A histidine in a surface loop is the signature residue of the phosphocarrier protein HPr, whose family uses it to relay a phosphoryl group. HPr from Eubacterium is the target here, and the binder is a helical minibinder of 72 residues. Every structure and every effect on binding below comes from computation, not from experiment.

Target sequence: MKSFKHNIKDELGLHARPASVLATEAKKYSSKITVTANDKTVDGASMIGLMTMALKHGQEITINIEGDDEDNAYAGLQALCQESV

Starting binder: SPEKLSKKKKKKILKRIKANLRRSKMYDKKFIREVAKAAKEYFRKNAPPDVSDEEIKELVEEFVKEMEEENQ

Predicted starting complex, target first:
Amino acid sequence: MKSFKHNIKDELGLHARPASVLATEAKKYSSKITVTANDKTVDGASMIGLMTMALKHGQEITINIEGDDEDNAYAGLQALCQESV
Amino acid sequence: SPEKLSKKKKKKILKRIKANLRRSKMYDKKFIREVAKAAKEYFRKNAPPDVSDEEIKELVEEFVKEMEEENQ
Repeated sequence: MKSFKHNIKDELGLHARPASVLATEAKKYSSKITVTANDKTVDGASMIGLMTMALKHGQEITINIEGDDEDNAYAGLQALCQESV
Repeated sequence: SPEKLSKKKKKKILKRIKANLRRSKMYDKKFIREVAKAAKEYFRKNAPPDVSDEEIKELVEEFVKEMEEENQ
């Protein structure tokens, strides 16, 4: 089990494009990936779930990762978030 | 408490998705259809068991038509 925190950099928040990018990356791993913010937790592989959180620029999210490939998922999701979220 | 997606709530979610897409830069017909596929899956997963696939298809097809026309 691994987790990291990330602050949304996109001026439009976690809108359709970064939500798609994040969900697509999450689907690459067998690990269970969830996103927590505002006391809500959604499936990180669900683009619509991510969009419904209505997350804004500068808002902190927590990425939770648990599974056999969690080390790879942790590294990949961290890099992706820094580049594209 | 039981949480089931009514038709009204599905329309509300699609309205939020439309607003979200309009703010996104560089979207095209392929991306609109990607979002539509994801919306269908989300609605099927969260709809009551007795909701027909036809209702979901109709709502999502209307969404695609509107967004493709606006994207011209």

At the outset, the binder's first helix lays Ile17 on target Ile48 and Met51, and holds Asn20 and Ser24 beside target His15. On its second helix, Phe31 covers target Ala16, Arg17, Ser20 and Met47, while Val35, Ala38 and Tyr42 rest on target Met47 or Ile48. Each step changes the parent, meaning the best binder so far, and is compared with it.

Step 1. How would Ile17Val/Lys25Trp/Ala38Leu change the interaction with the target?

Prediction: It would weaken it greatly, leaving no reliable bound arrangement. In the parent, Ile17 and Ala38 both touch target Ile48, while Lys25 has no lasting partner. Shrinking one side chain and enlarging the other may spoil the fit around that isoleucine. The parent stays.

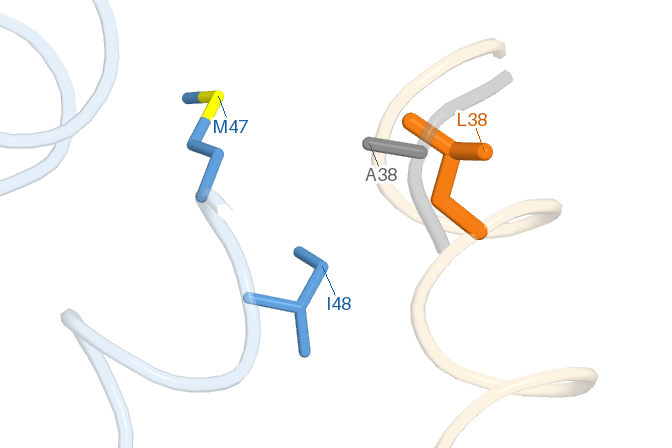
Ala38Leu near target Met47 and Ile48, with the old side chain in gray, the new one in orange and target residues in blue. These views use one predicted model apiece and draw its polar contacts as dashes; the text goes by what most predictions agree on, which may be fewer bonds.

Step 2. For the Arg23Glu/Glu34Asp variant, in which direction does binding move, if at all?

Prediction: There is no clear shift. Glu23 rests on target Leu12, which Arg23 only grazes, and binder Tyr42 gains target Gly49. The shorter Asp34, however, loses the hydrogen bond from Glu34 to target Ser20. Gains and loss may cancel, and neither change is kept.

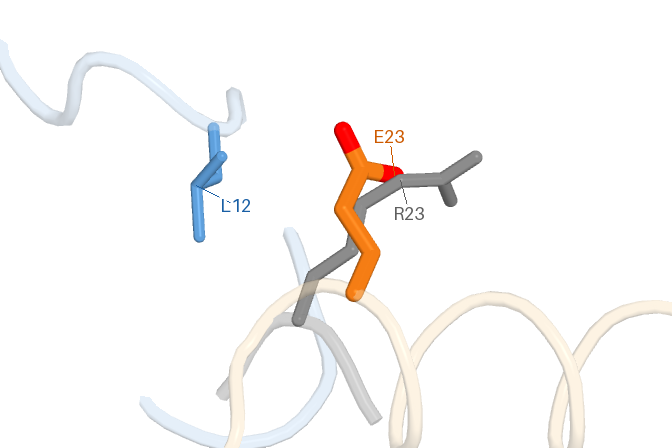
Arg23Glu beside target Leu12.

Step 3. Does Glu34Leu/Ala39Leu weaken or strengthen the association with the target?

Prediction: It does neither. Leu34 trades the hydrogen bond to target Ser20 for nonpolar contact with target Met47, and Leu39 reaches target Ile48 more fully than alanine does. Binder Asn20 gains a hydrogen bond to the backbone of target Leu14, but binder Arg16 nears target Lys40, a like charge that may offset the gains. The parent stands.

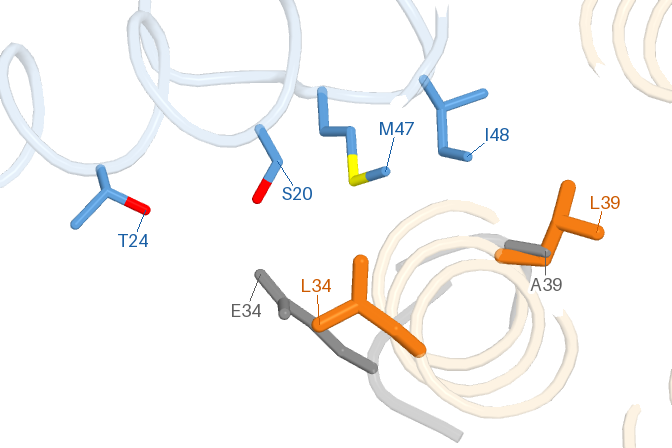
Glu34Leu and Ala39Leu with target Ser20, Thr24, Met47 and Ile48.

Step 4. Is binding diminished in the Lys8Ala/Met26Ala variant?

Prediction: No; it is enhanced. Position 8 has no steady partner before or after. In the binder's loop, Ala26 keeps the backbone hydrogen bond to target Arg17 and now also nestles against that residue. A small side chain plausibly lets the loop settle closer, though the changes are not tested apart. This variant becomes the parent.

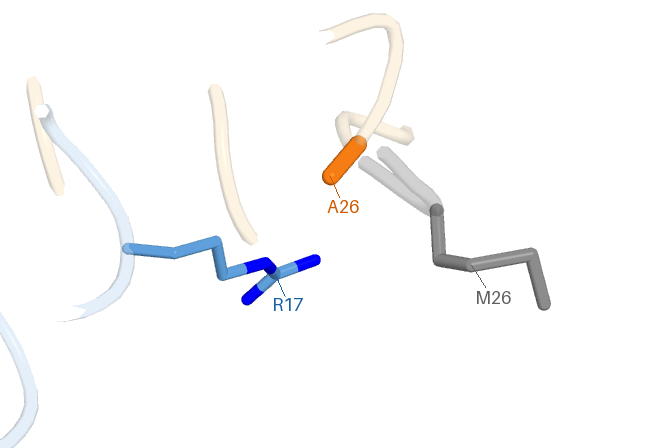
Met26Ala beside target Arg17.

Step 5. How would Ile13Leu/Ser24Leu affect the interaction?

Prediction: It would weaken it sharply. On the first helix, Leu13 meets target Ile48 and Thr52, where Ile13 only brushes Ile48. Leu24 lies against target His15, as Ser24 does. These contacts do not explain the drop, although leucine may be too bulky beside the histidine. The variant is set aside.

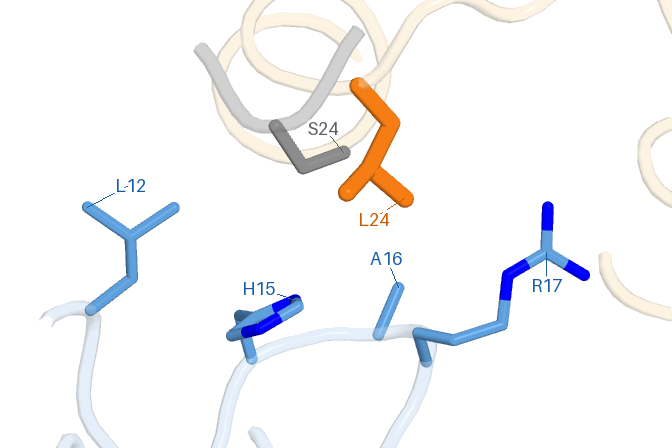
Ser24Leu with target Leu12, His15, Ala16 and Arg17.

Step 6. Which way, if any, does binding move with Asn20Gln/Ala26Gln?

Prediction: It stays about level. Gln20 retains target His15 and the hydrogen bond to the backbone of target Ala16, but leaves target Met51. Gln26 keeps its backbone bond to target Arg17 without alanine's close packing. With both hydrogen bonds preserved, the lost contacts seem to cost little. The parent is retained.

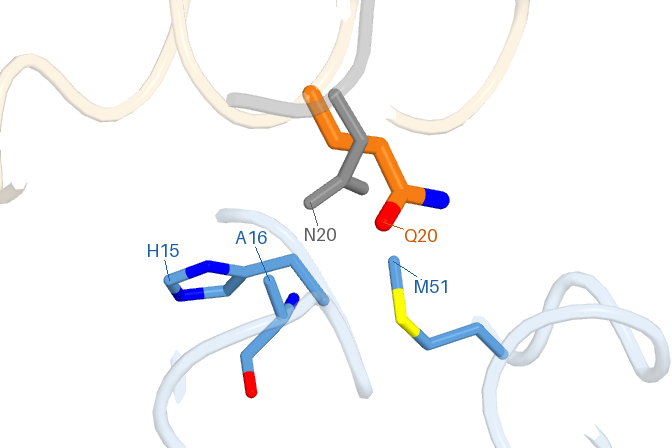
Asn20Gln with target His15, Ala16 and Met51.

Step 7. Does Phe31Tyr/Ala38Met weaken or strengthen the association?

Prediction: It weakens it severely, and the binder can no longer be placed with confidence. The parent's Phe31 lies across target Ala16, Arg17 and Ser20, and its Ala38 sits against target Met47 and Ile48. An added hydroxyl or a long methionine could crowd these close fits. Neither is adopted.

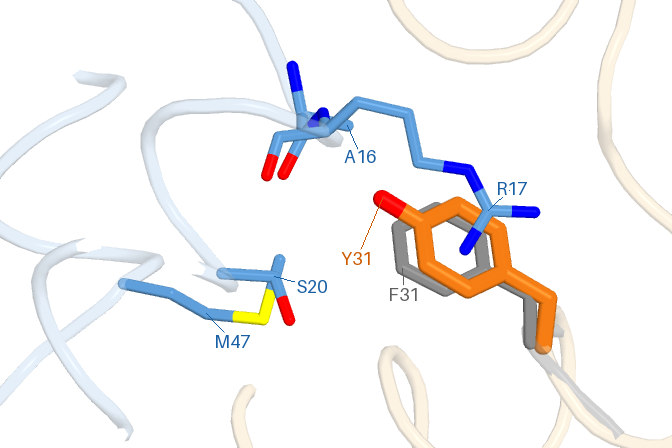
Phe31Tyr laid onto the parent's pose, with target Ala16, Arg17, Ser20 and Met47.

Step 8. Is binding diminished in the Ala26Ser/Tyr27Phe/Phe31Tyr variant?

Prediction: Yes, it is diminished. Ser26 loses its hold on target Arg17, Phe27 loses tyrosine's faint touch there, and Tyr31 keeps Arg17 but leaves target Ala16 and Ser20. The binder appears to shift: Ile17 comes off target Met51, Ala38 comes off target Met47, and Arg16 approaches target Lys40. New hydrogen bonds from Asn20 to the target backbone apparently cannot compensate. The parent remains.

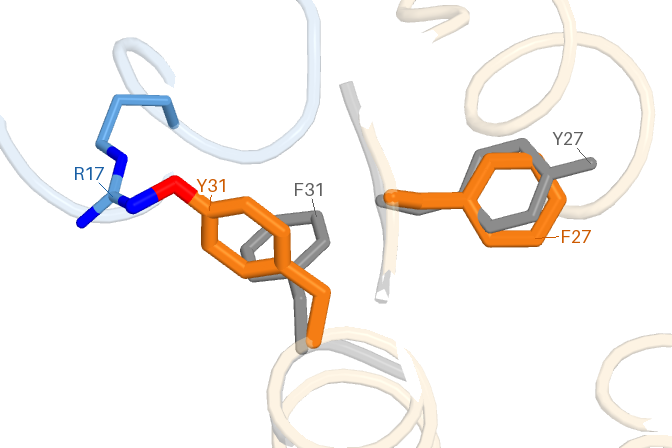
Phe31Tyr and Tyr27Phe near target Arg17, with the parent laid onto the new pose.

Step 9. What would Ile17Lys/Phe31Leu/Ala38Val do to the interaction?

Prediction: It would weaken it drastically, with no dependable complex. Lys17 brings a charge where isoleucine meets the nonpolar target Ile48 and Met51. Leu31 removes the flat ring over target Ala16, Arg17 and Ser20, and Val38 adds branching beside target Met47 and Ile48. Any of these could be responsible, and all are dropped.

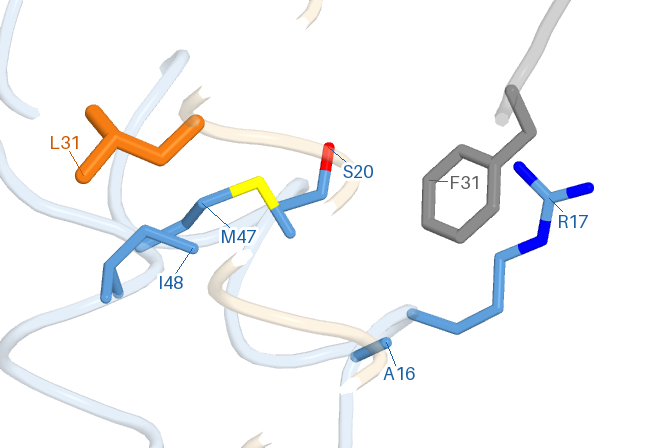
Phe31Leu laid onto the parent's pose, with target Ala16, Arg17, Ser20, Met47 and Ile48.

Step 10. For Asn20Asp/Ser24Thr/Glu34Leu, what is the direction of any change in binding?

Prediction: Upward; binding improves. Asp20 preserves asparagine's contacts with target His15, Ala16 and Met51. Thr24, just a methyl group larger than serine, touches target Leu12 as well as His15. Leu34 again exchanges target Ser20 for Met47, and binder Asp28 gains a salt bridge to target Arg17. Fuller packing and the charge pair probably help, but no single change can claim the credit. All three enter the new parent.

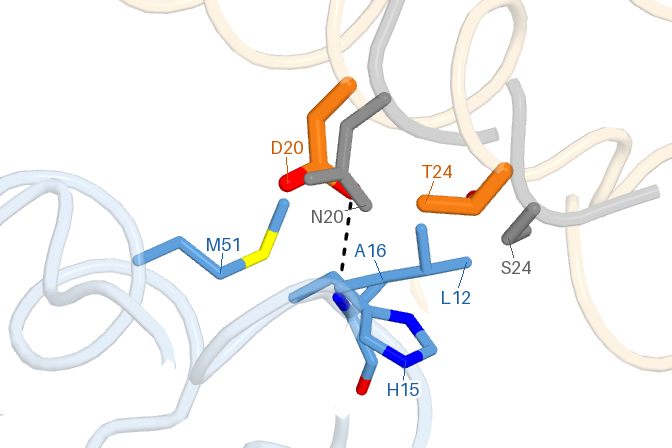
Asn20Asp and Ser24Thr with target Leu12, His15, Ala16 and Met51.

Step 11. Does Asp28His/Val35Ile weaken or strengthen the association?

Prediction: It weakens it greatly, and no convincing pose emerges. His28 removes the negative charge that pairs the binder's loop with target Arg17. Ile35 adds bulk where valine lightly touches target Met47 and Ile48. Lost attraction, crowding or both may be at work. The parent is kept.

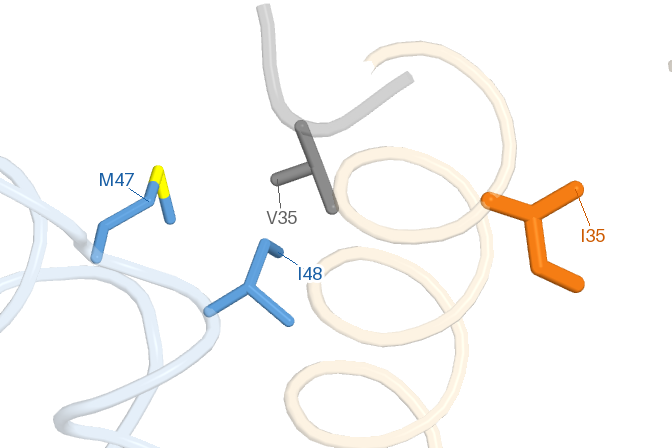
Val35Ile laid onto the parent's pose, with target Met47 and Ile48.

Step 12. Is binding diminished with Ile13Leu/Asp28Glu?

Prediction: No; it is enhanced. Leu13 settles onto target Ile48 and Thr52, which Ile13 merely skims. Glu28 maintains the salt bridge to target Arg17, perhaps more comfortably with its longer reach. Both are carried forward. Since leucine is acceptable at 13 here, Ser24Leu becomes the likelier cause of the drop in step 5, although the parents differ.

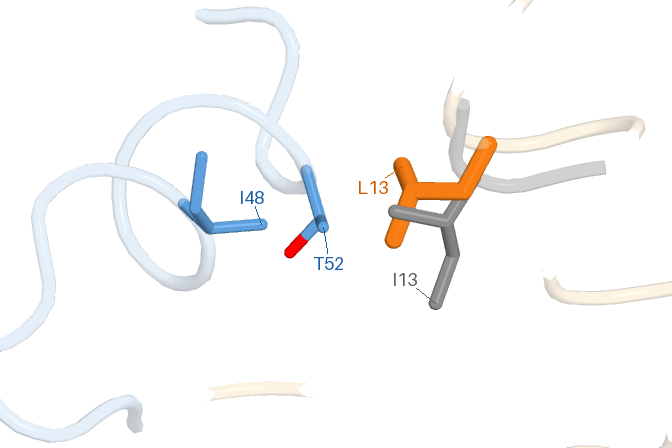
Ile13Leu with target Ile48 and Thr52.

Step 13. How would Arg16Val/Arg23Val/Phe31Gln alter the interaction?

Prediction: It would weaken it markedly, leaving the binder's position uncertain. The parent's Arg16 and Arg23 form hydrogen bonds to the backbone of target Thr52 and Leu12, respectively, which valine side chains cannot do. Gln31 puts a flexible amide in place of the ring over target Ala16, Arg17 and Ser20. The separate costs are unknown, and the parent stays.

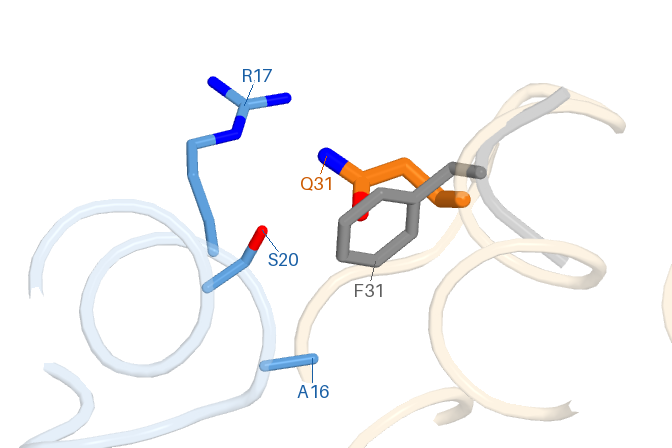
Phe31Gln with target Ala16, Arg17 and Ser20.

Step 14. In which direction, if any, does Leu13His/Glu28Asp/Phe31Tyr move binding?

Prediction: Steeply downward. His13 keeps target Thr52 but loses the nonpolar Ile48. Asp28 no longer holds target Arg17, though it does in step 10, so length alone is not the explanation. Tyr31 stays on target Ala16 and Arg17 and forms hydrogen bonds to their backbone, but leaves Ser20. Those bonds seem not to repay the losses. Nothing is carried forward.

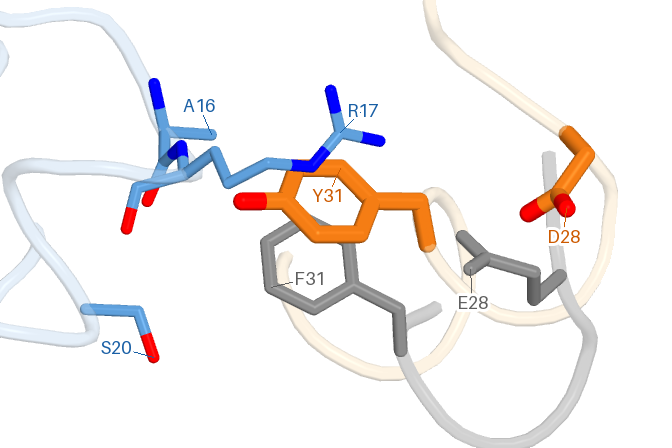
Phe31Tyr and Glu28Asp with target Ala16, Arg17 and Ser20.

Step 15. Does Lys12Gln/Ala39Leu/Glu61Lys weaken or strengthen the association?

Prediction: It does neither. Positions 12 and 61 lack lasting target contacts in both versions. Leu39 gains a fuller contact with target Ile48, but binder Leu13 and Ile17 lose theirs, which suggests that these side chains compete for the same surface. The parent continues unchanged.

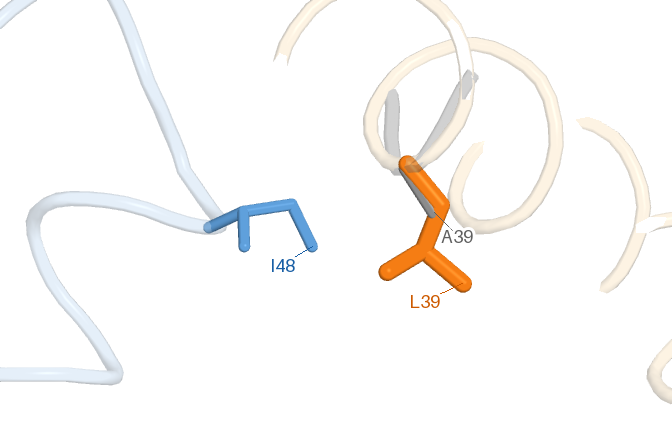
Ala39Leu beside target Ile48.

Step 16. Is binding diminished in the Leu21Met/Val35Lys/Ala39Val variant?

Prediction: Yes, heavily, and no trustworthy complex is found. In the parent all three positions touch the target only lightly: Leu21 at Ala16, Val35 at Met47 and Ile48, and Ala39 at Ile48. A charged lysine on that nonpolar patch is a plausible cause, though the binder's own helix packing could also suffer. The variant is discarded.

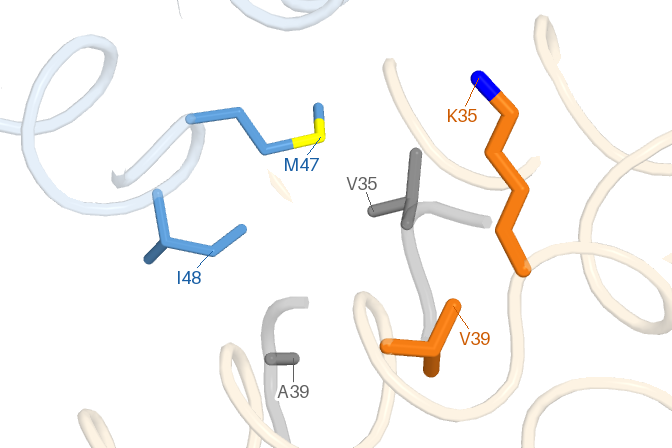
Val35Lys and Ala39Val laid onto the parent's pose, with target Met47 and Ile48.

Step 17. How would Asp20Ser/Phe31Tyr/Glu41His change the interaction?

Prediction: It would weaken it severely, with no secure placement of the binder. Serine may be too short to replace Asp20 against target His15, Ala16 and Met51. Tyr31 again alters the ring facing target Ala16 and Arg17, and His41 removes the acid that forms a salt bridge with target Lys27. The parent holds.

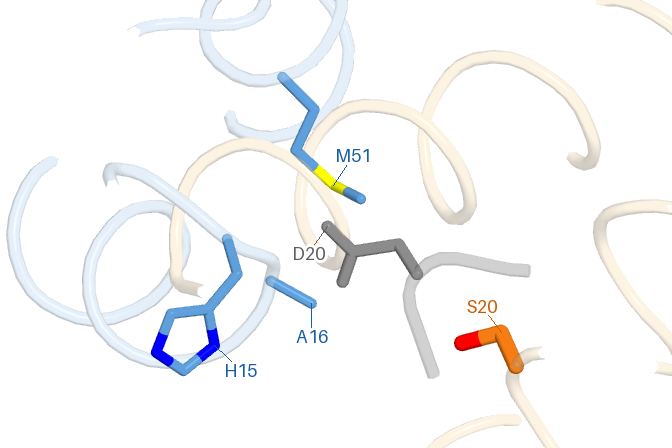
Asp20Ser laid onto the parent's pose, with target His15, Ala16 and Met51.

Step 18. For Arg23Trp/Ala38Leu/Glu41Asp, which way does binding move, if at all?

Prediction: Far downward, without a credible bound arrangement. Trp23 replaces the arginine bonded to the backbone of target Leu12, and Asp41 shortens the reach toward target Lys27. Leu38 may overfill the space against target Met47 and Ile48. None is kept.

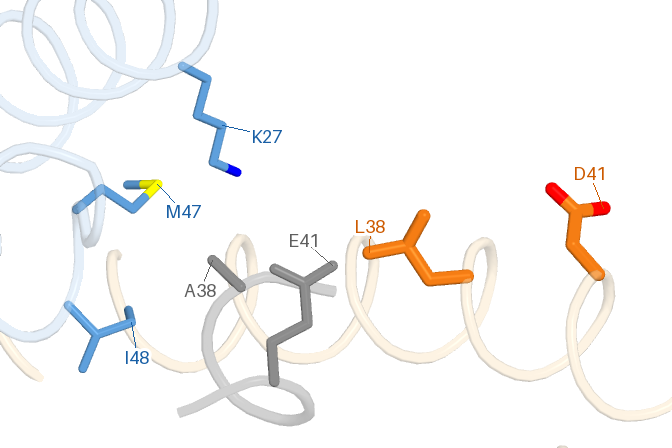
Ala38Leu and Glu41Asp laid onto the parent's pose, with target Lys27, Met47 and Ile48.

The best design overall comes from step 12 and carries Lys8Ala/Ile13Leu/Asn20Asp/Ser24Thr/Met26Ala/Asp28Glu/Glu34Leu. It is predicted to bind far better than the starting binder, with a confidently modelled interface.

Final binder: SPEKLSKAKKKKLLKRIKADLRRTKAYEKKFIRLVAKAAKEYFRKNAPPDVSDEEIKELVEEFVKEMEEENQ

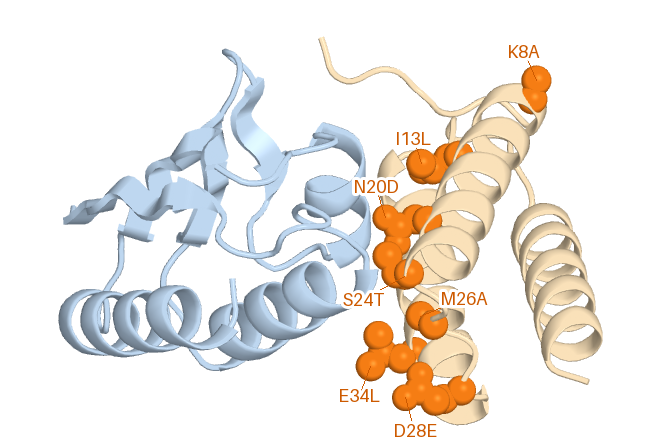
The whole final complex, with the target in pale blue, the binder in pale orange and the side chains that differ from the start as orange spheres.

What does this target want from a binder? Because the changes come in groups, each preference is an inference. The predictions favor close nonpolar cover of target Met47, Ile48 and Met51, supplied by binder Leu13, Ile17, Leu34, Ala38 and Tyr42. They also favor phenylalanine at 31, over target Ala16, Arg17 and Ser20. Every variant that replaces Phe31, enlarges Ala38, or alters Ile17 or Val35 fares worse.

Around target His15, the predictions favor modest polar side chains, Asp20 and Thr24, with a small Ala26 in the binder's loop. At the rim, the best model pairs binder Glu28 with target Arg17, binder Glu41 with target Lys27, and binder Lys45 with target Asp43, while binder Arg16 and Arg23 bond to the target's backbone. The predictions argue against lysine on the nonpolar patch, a bulky residue at 24, and loss of the acid at 28. Extra bulk at 39 brings no predicted gain.